# Minibinder substitutions against an Scr1 family antitoxin-like regulator

The target is an Scr1 family TA system antitoxin-like transcriptional regulator from Actinomycetes, possibly a single domain of it.

Target sequence: MILRDSNKEFRFLLTEPTVRWRLCDPSIMAAQLDHLTEVSRLPNIRIGVIPLTRQVPHGAFDTFVPYDRRLVTIELFSGRVVLRDPKDIDHYRDLFDFFSEYAVWDNEARGLLETLADDFRSGK

Starting binder: MILVDPPNIDSDEDLLVAQVLALVLQMILRFGMESIKVTVEETEEGTTVTASANGKELTSEPSPDVSKEEAEEIVEDAKELFGIPN

Predicted structure:
């Protein structure tokens, strides 16, 4: 399976408000953040988090996935947009690279996730 | 914002794996991991995977060259990865 293949890398890029938003009981939120932290240790997965206090010259509002050069999906409350035009795909791949430069990655991202999980466990 | 940048996609199976990871991650981060269901369907256009929670669904693009059995294996691997019970 490609998610455990060290030659095939997934990059997950999240904004801190997304992972901090309390969707369920704090113990479940903490477990969720612990799982993300452990997922980030796999050789084929990198996780980046854009810190809440990071100055970013563009608001990070959309959720999208560029699947290589085959398609991009954009998730909206009203549904999903699927784009297959190479120009659209290139645009979203460039946009991913743009936001990725404002994220903290790897050990620094894990430190942030672990702090958030600890905050949930302690009721903070 | 929840972004996933999958690796190079060499097959329909690779594409389905990437989609399953992305939609499961998106559902976890939108709705919490507690009530997520992941199901596989065969359609005329191919095999699809749907992640659902709280009456909301995200469904993969159909994969014509992936069998239901293969997709179920992908789903079980993704559930294990993210700690989703089943």

All structures and outcomes here are unverified predictions from a structural model, not measurements.

## Step 1: I2P, L3M, L29Q, F82Y

Think of I2P, L3M, L29Q and F82Y together as a large downgrade to predicted binding. The binder's first strand pairs with a target strand, and proline, lacking a backbone NH, may distort it: neighbouring Met1 loses its hydrogen bonds to target Thr15. Binder Pro2 and the polar Gln29 both lose target Thr18, while Met3 trades target Thr63 for Phe99. Binder Tyr82 only grazes the target. No single substitution can be blamed.

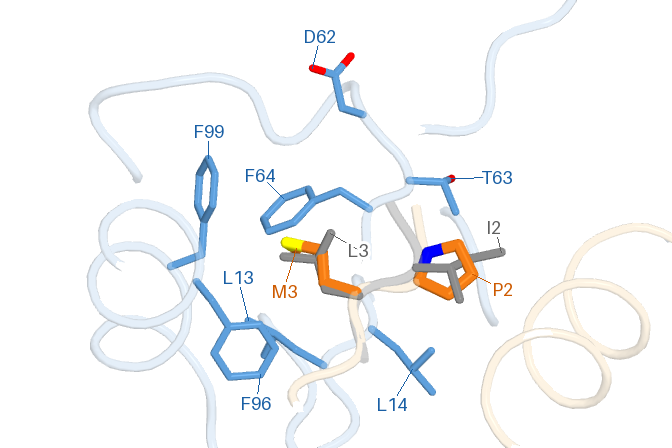
L3M and I2P near target Leu13, Leu14, Thr63 and Phe64, with old side chains gray, new ones orange and target residues blue. The close-ups each come from a single predicted structure, whose polar contacts are dashed; the discussion ignores those that don't recur across predictions.

## Step 2: L25F, I28V

The L25F and I28V pair is predicted to be binding-neutral. In the binder's first helix, the larger Phe25 keeps target Phe12 and reaches Leu14, while Val28 stays against target Gln32. Lost packing at binder Ile2, Met33 and Phe82 may offset the addition. Neither substitution is kept.

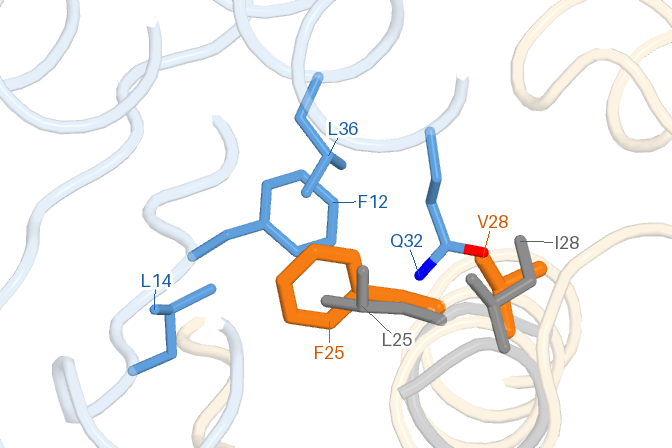
L25F and I28V with target Phe12, Leu14, Gln32 and Leu36.

## Step 3: N8D, F82Y

N8D with F82Y, compared with the parent sequence, is predicted to preserve affinity. Binder Asp8 keeps the loop's backbone hydrogen bond to target Lys8 but sits near the like-charged target Asp68. In the binder's second helix, Tyr82 loosens the packing on target Phe12 and Val39. Its tolerance here suggests that step 1 suffers mainly from its other substitutions. The parent sequence stays.

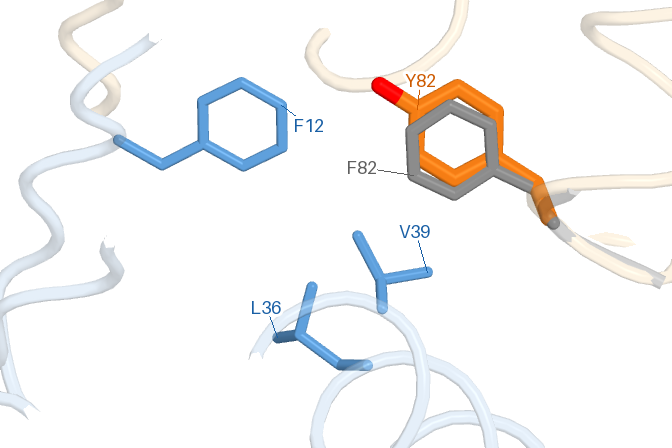
F82Y with target Phe12, Leu36 and Val39.

## Step 4: D5E, A18M, E34L, E61I

Versus the parent sequence, the D5E, A18M, E34L and E61I variant is probably a much weaker binder. Binder Ile61 gives up the loop's salt bridge to target Arg84 and its packing on Val82. Binder Glu5 still pairs with target Arg11 but approaches the acidic Asp97. Binder Met18 and Leu34 keep the old contacts. Poorer charge matching may contribute, though no substitution is isolated.

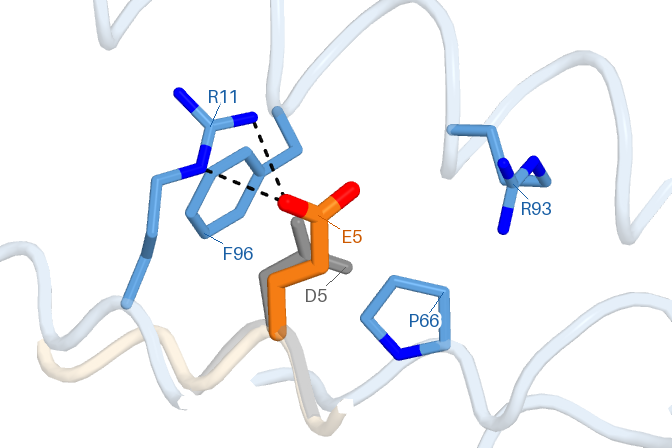
D5E with target Arg11, Pro66, Arg93 and Phe96.

## Step 5: N8P, L21V

Think of N8P with L21V as a predicted upgrade to binding. Binder Val21, in the first helix, keeps target Leu3 and Phe10 and adds Phe12, so a compact branched side chain seems to fit this hydrophobic patch. Binder Pro8 surrenders the hydrogen bond to target Lys8 but may stiffen its loop. Binder Leu81 and Phe82 also gain backbone hydrogen bonds to target His35. Both substitutions enter the parent sequence.

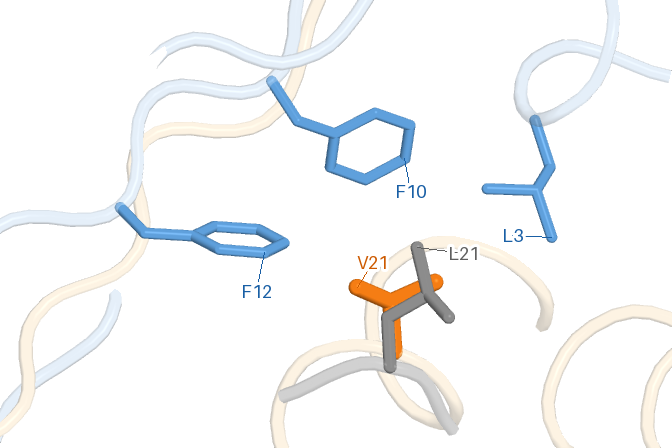
L21V with target Leu3, Phe10 and Phe12.

## Step 6: P6K, P7A, E34D, F82R

The combination of P6K, P7A, E34D and F82R is a large predicted loss for binding. Binder Pro6 ordinarily packs on target Phe10, Val65 and Tyr67; lysine abandons all three, and Ala7 retains only target Lys8. Binder Arg82 leaves target Phe12, and Asp34 leaves target Ile28. Stripping away so much nonpolar packing is a plausible cause.

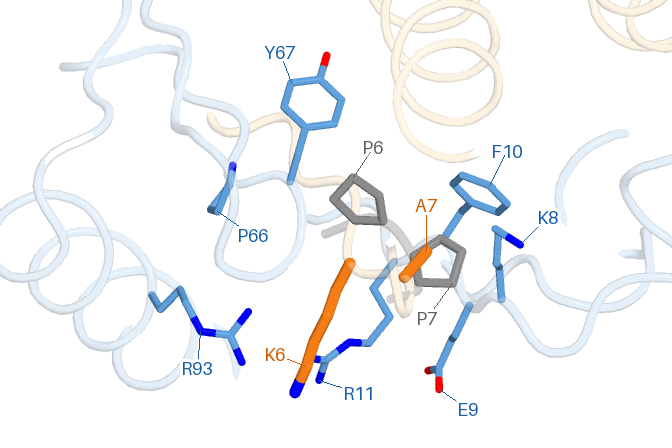
P7A and P6K with target Lys8, Glu9, Phe10 and Tyr67.

## Step 7: P7N, A18K, E34M, L81R

Combining P7N, A18K, E34M and L81R is predicted to reduce affinity sharply from the parent sequence. Binder Asn7 loses proline's packing, and Met34 drifts from target Ile28. Binder Lys18 puts a charge against target Phe10 and Tyr67. Binder Arg81 hydrogen-bonds to the backbone of target Leu3 but crowds the positive target Arg4. These awkwardly placed charges may share the blame.

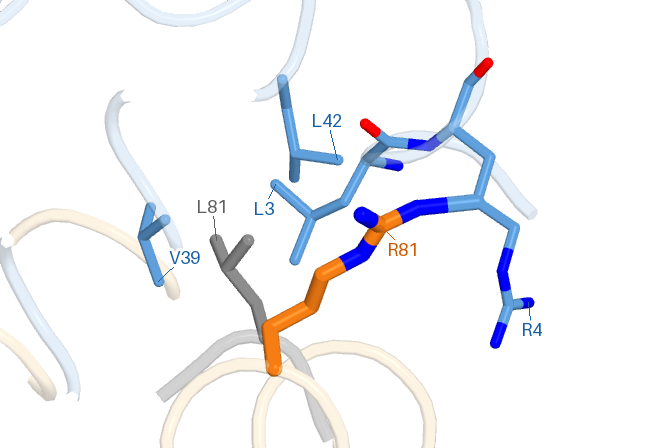
L81R with target Leu3, Arg4, Val39 and Leu42.

## Step 8: Q26I, L29M, S63E, D77A

Versus the parent sequence, the Q26I, L29M, S63E and D77A variant is probably the stronger binder. In the first helix, binder Ile26 offers target Thr63 a nonpolar partner, and the flexible Met29 spans target Leu14 and Thr18. Binder Ala77 trades a salt bridge with target Arg4 for packing on target Met1; binder Glu63 makes no lasting contact. Binder Ile2 and Val4 gain backbone hydrogen bonds with target Phe64. Better packing and strand pairing may explain the result, and all four substitutions carry forward.

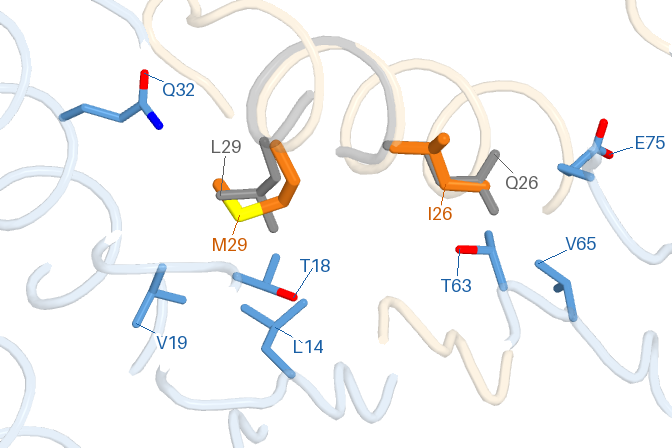
L29M and Q26I with target Leu14, Thr18, Val19 and Thr63.

## Step 9: I2K, L23Y

Think of I2K with L23Y as a severe downgrade to modelled binding. Binder Lys2 loses isoleucine's packing on target Leu14 and Thr18, along with the backbone bond to Phe64. Binder Tyr23 gains a hydrogen bond to target Arg80, while Arg30 loses target Glu75 and Phe77. The likelier culprit is the charge at a nonpolar strand position.

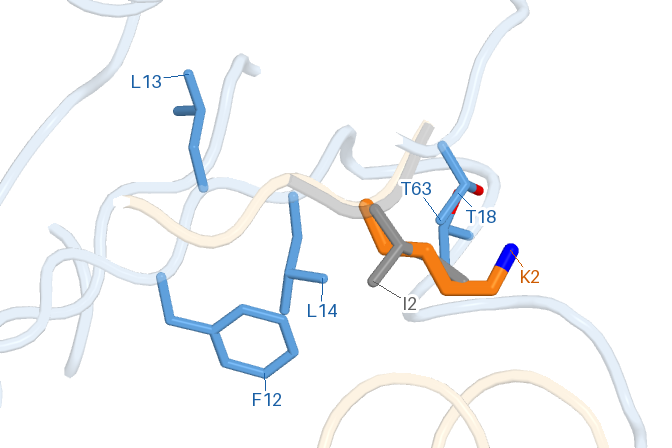
I2K with target Phe12, Leu14, Thr18 and Thr63.

## Step 10: L15M, M33A

L15M with M33A is binding-neutral in the prediction. Binder Met15 covers target Tyr67 and Leu71 just as leucine does. Binder Ala33 drops the loop's packing on target Gln32 but keeps the backbone hydrogen bond, suggesting that the long side chain is dispensable. The parent sequence is unchanged.

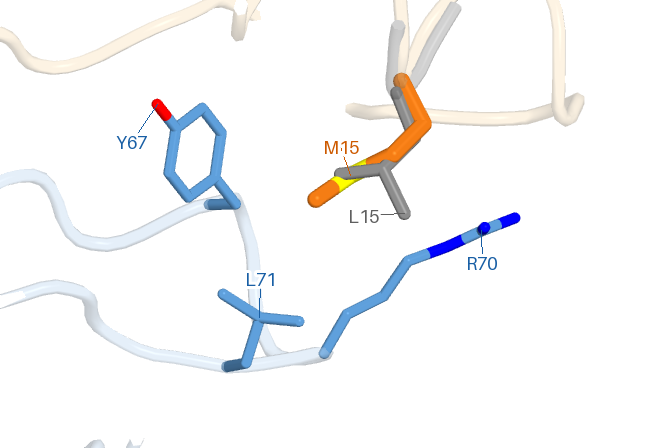
L15M with target Tyr67, Arg70 and Leu71.

## Step 11: I2L, P7K, V17E, V21I

Together, I2L, P7K, V17E and V21I are predicted to preserve the parent sequence's affinity. Binder Leu2 still covers target Leu14, and Ile21 holds target Phe10 and Phe12, so both sites remain aliphatic. Binder Lys7 approaches target Arg11 and Arg93 but forms a backbone bond with Glu9. Binder Glu17 hydrogen-bonds to the backbone of target Ile2 and Leu3. These bonds may compensate for lost packing. None of the four is retained.

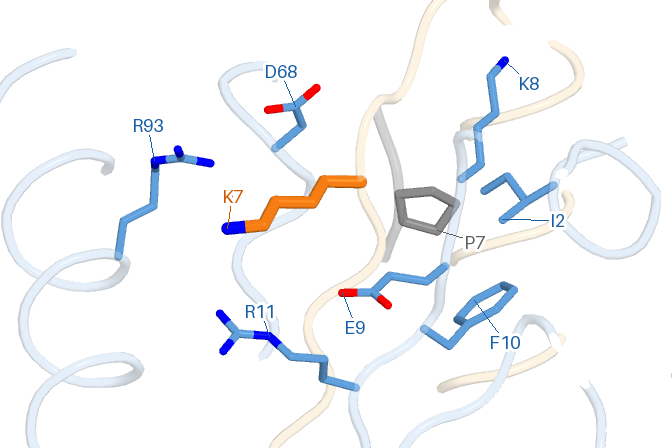
P7K with target Glu9, Phe10, Arg11, Asp68 and Arg93.

## Step 12: D5R, L25F, I28V, E34G

The D5R, L25F, I28V and E34G variant probably binds about as well as the parent sequence. Binder Arg5 swaps salt bridges with target Arg11 and Arg93 for one with Asp97, keeping its strand pairing. Binder Phe25 again adds target Leu14, and Val28 stays on target Gln32. Binder Gly34 releases target Ile28, apparently at little cost. Nothing carries forward.

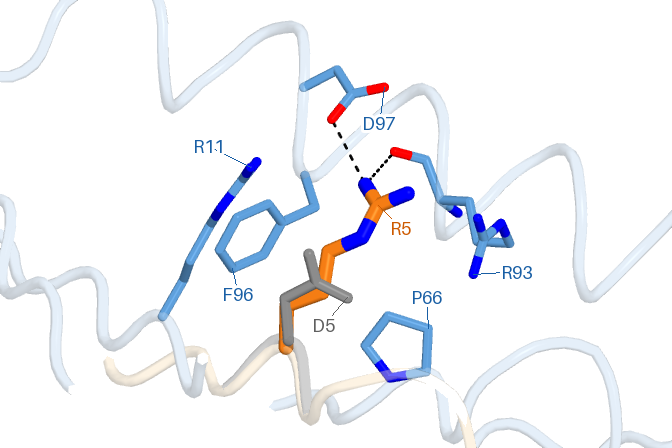
D5R with target Arg11, Arg93, Phe96 and Asp97.

## Step 13: D5R, S35K

Think of D5R with S35K as neutral for predicted binding. Binder loop position 35 has no stable target contact before or after, so this nearly isolates the charge reversal. Binder Arg5 again bridges to target Asp97 and hydrogen-bonds to the backbone of Arg93. This mixed-charge patch seems to offer partners for either sign. The parent sequence keeps Asp5.

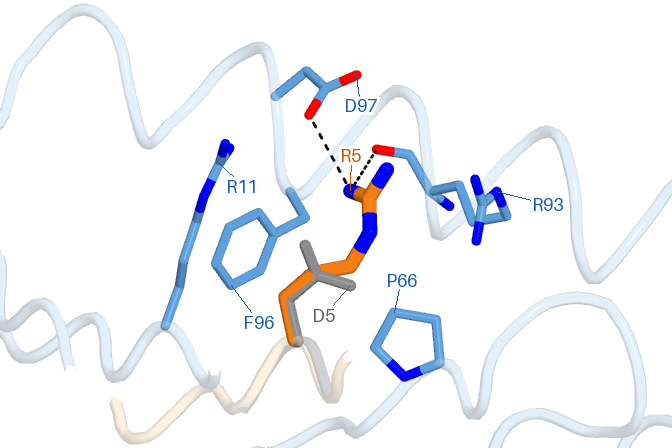
D5R beside target Arg11, Pro66, Arg93 and Asp97.

## Step 14: V21E, R30A, G32N, A77Y

The set V21E, R30A, G32N and A77Y is a heavy predicted loss for binding. Binder Glu21 loses target Phe12 and places a carboxylate against target Leu3 and Phe10, where shedding water is probably costly. Binder Ala30 gives up arginine's hydrogen bond to the target Glu75 backbone and its packing on Phe77. Binder Asn32 reaches target Cys24, and Tyr77 stays on target Met1. Their individual effects remain unresolved.

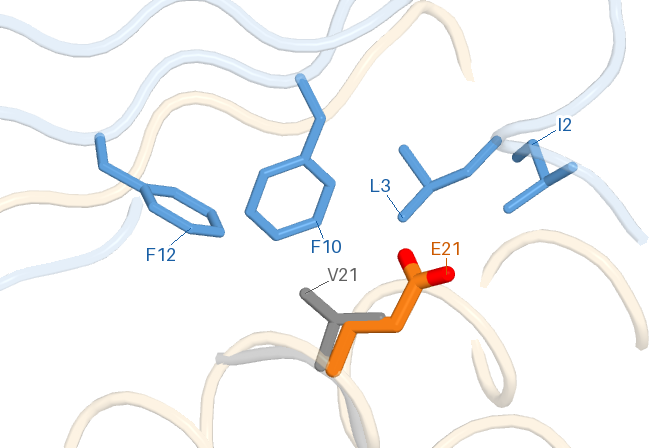
V21E with target Ile2, Leu3, Phe10 and Phe12.

## Step 15: D10F, M33V

D10F with M33V, compared with the parent sequence, is predicted to reduce affinity. Binder Phe10 forfeits the loop's salt bridge to target Lys8 and only brushes Arg70. Binder Val33 loses both packing and the backbone hydrogen bond to target Gln32, a bond that alanine preserves in step 10. Either lost polar contact could account for the decline.

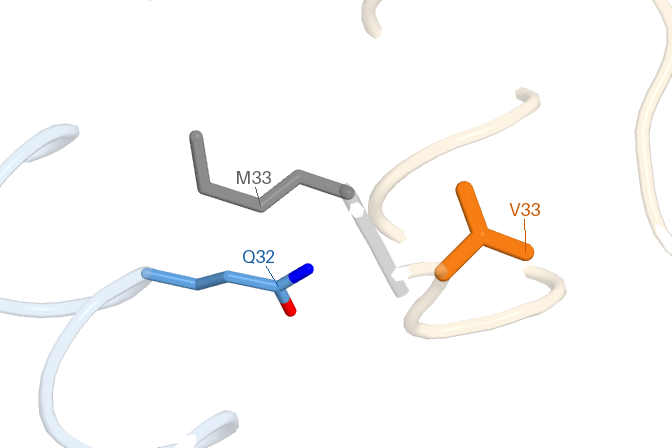
M33V with target Gln32.

## Step 16: L25F, F31H

Versus the parent sequence, the L25F and F31H variant is probably an equally good binder. Binder Phe25 once more covers target Phe12 and Leu14, and His31, like phenylalanine, only skims target Leu23. The extra packing comes with lost backbone bonds to target Phe64 and His35, which may cancel it. Neither substitution is adopted.

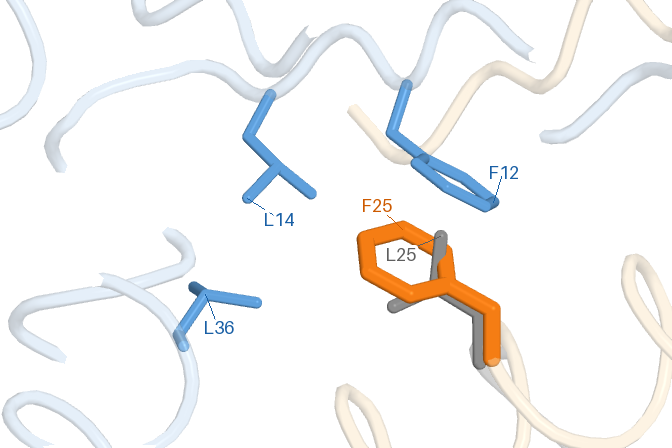
L25F with target Phe12, Leu14 and Leu36.

## Step 17: I9L, Q19E

Think of I9L with Q19E as leaving predicted binding about level. Binder Leu9 keeps the loop's contacts with target Tyr67 and Asp68 but loses Arg70. Binder Glu19 stays on target Tyr67 and adds a salt bridge to Arg80, which may be worth little in competition with water. The parent sequence stands.

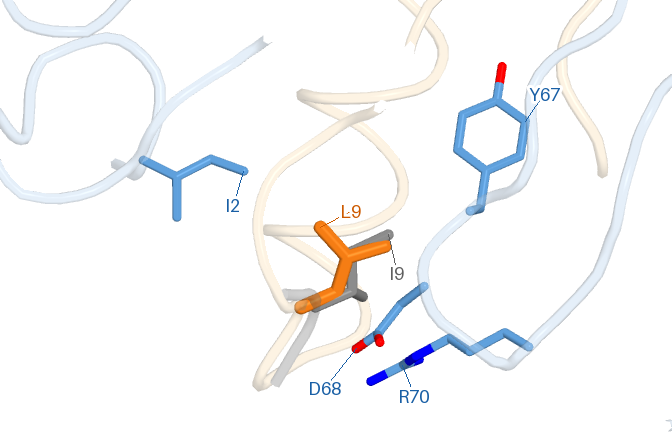
I9L with target Ile2, Tyr67, Asp68 and Arg70.

## Final design

The best design comes from step 8 and carries N8P, L21V, Q26I, L29M, S63E and D77A. It is predicted to bind more strongly than the starting binder, with a confidently modelled interface.

Final binder: MILVDPPPIDSDEDLLVAQVVALVLIMIMRFGMESIKVTVEETEEGTTVTASANGKELTSEPEPDVSKEEAEEIVEAAKELFGIPN

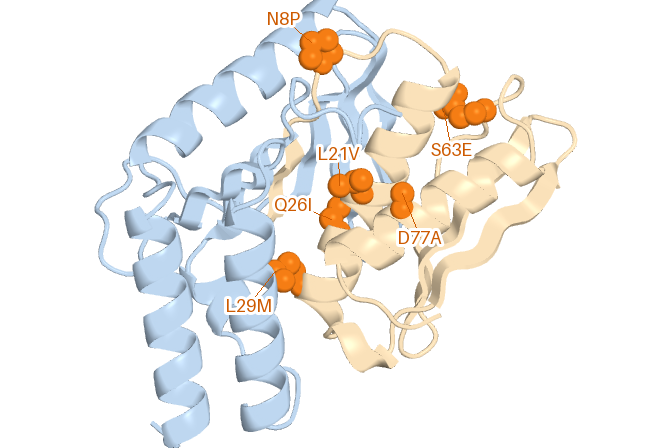
The whole final complex, with the target pale blue, the binder pale orange and side chains that differ from the start as orange spheres.

## What this target wants

The predictions favor a binder whose first five residues pair with the target backbone at Arg11, Leu13, Thr15 and Phe64, with isoleucine or leucine at binder position 2. They also favor binder Pro6 against target Phe10, Val65 and Tyr67, and a nonpolar helix face: valine or isoleucine at 21, leucine or phenylalanine at 25, and Ile26 with Met29. Binder Leu81 and Phe82 add packing and backbone bonds to target His35.

Around this core, the predictions favor keeping binder Asp10, Arg30 and Glu61 paired with their polar partners, and the backbone bond from position 33 to target Gln32. Binder position 5 accepts aspartate or arginine.

Proline at binder position 2, bulky residues at 18, and charges at 2, 6, 21, 81 or 82 all appear in designs with much weaker predicted binding. Each comes alongside other substitutions, so avoiding them is a precaution drawn from combined effects.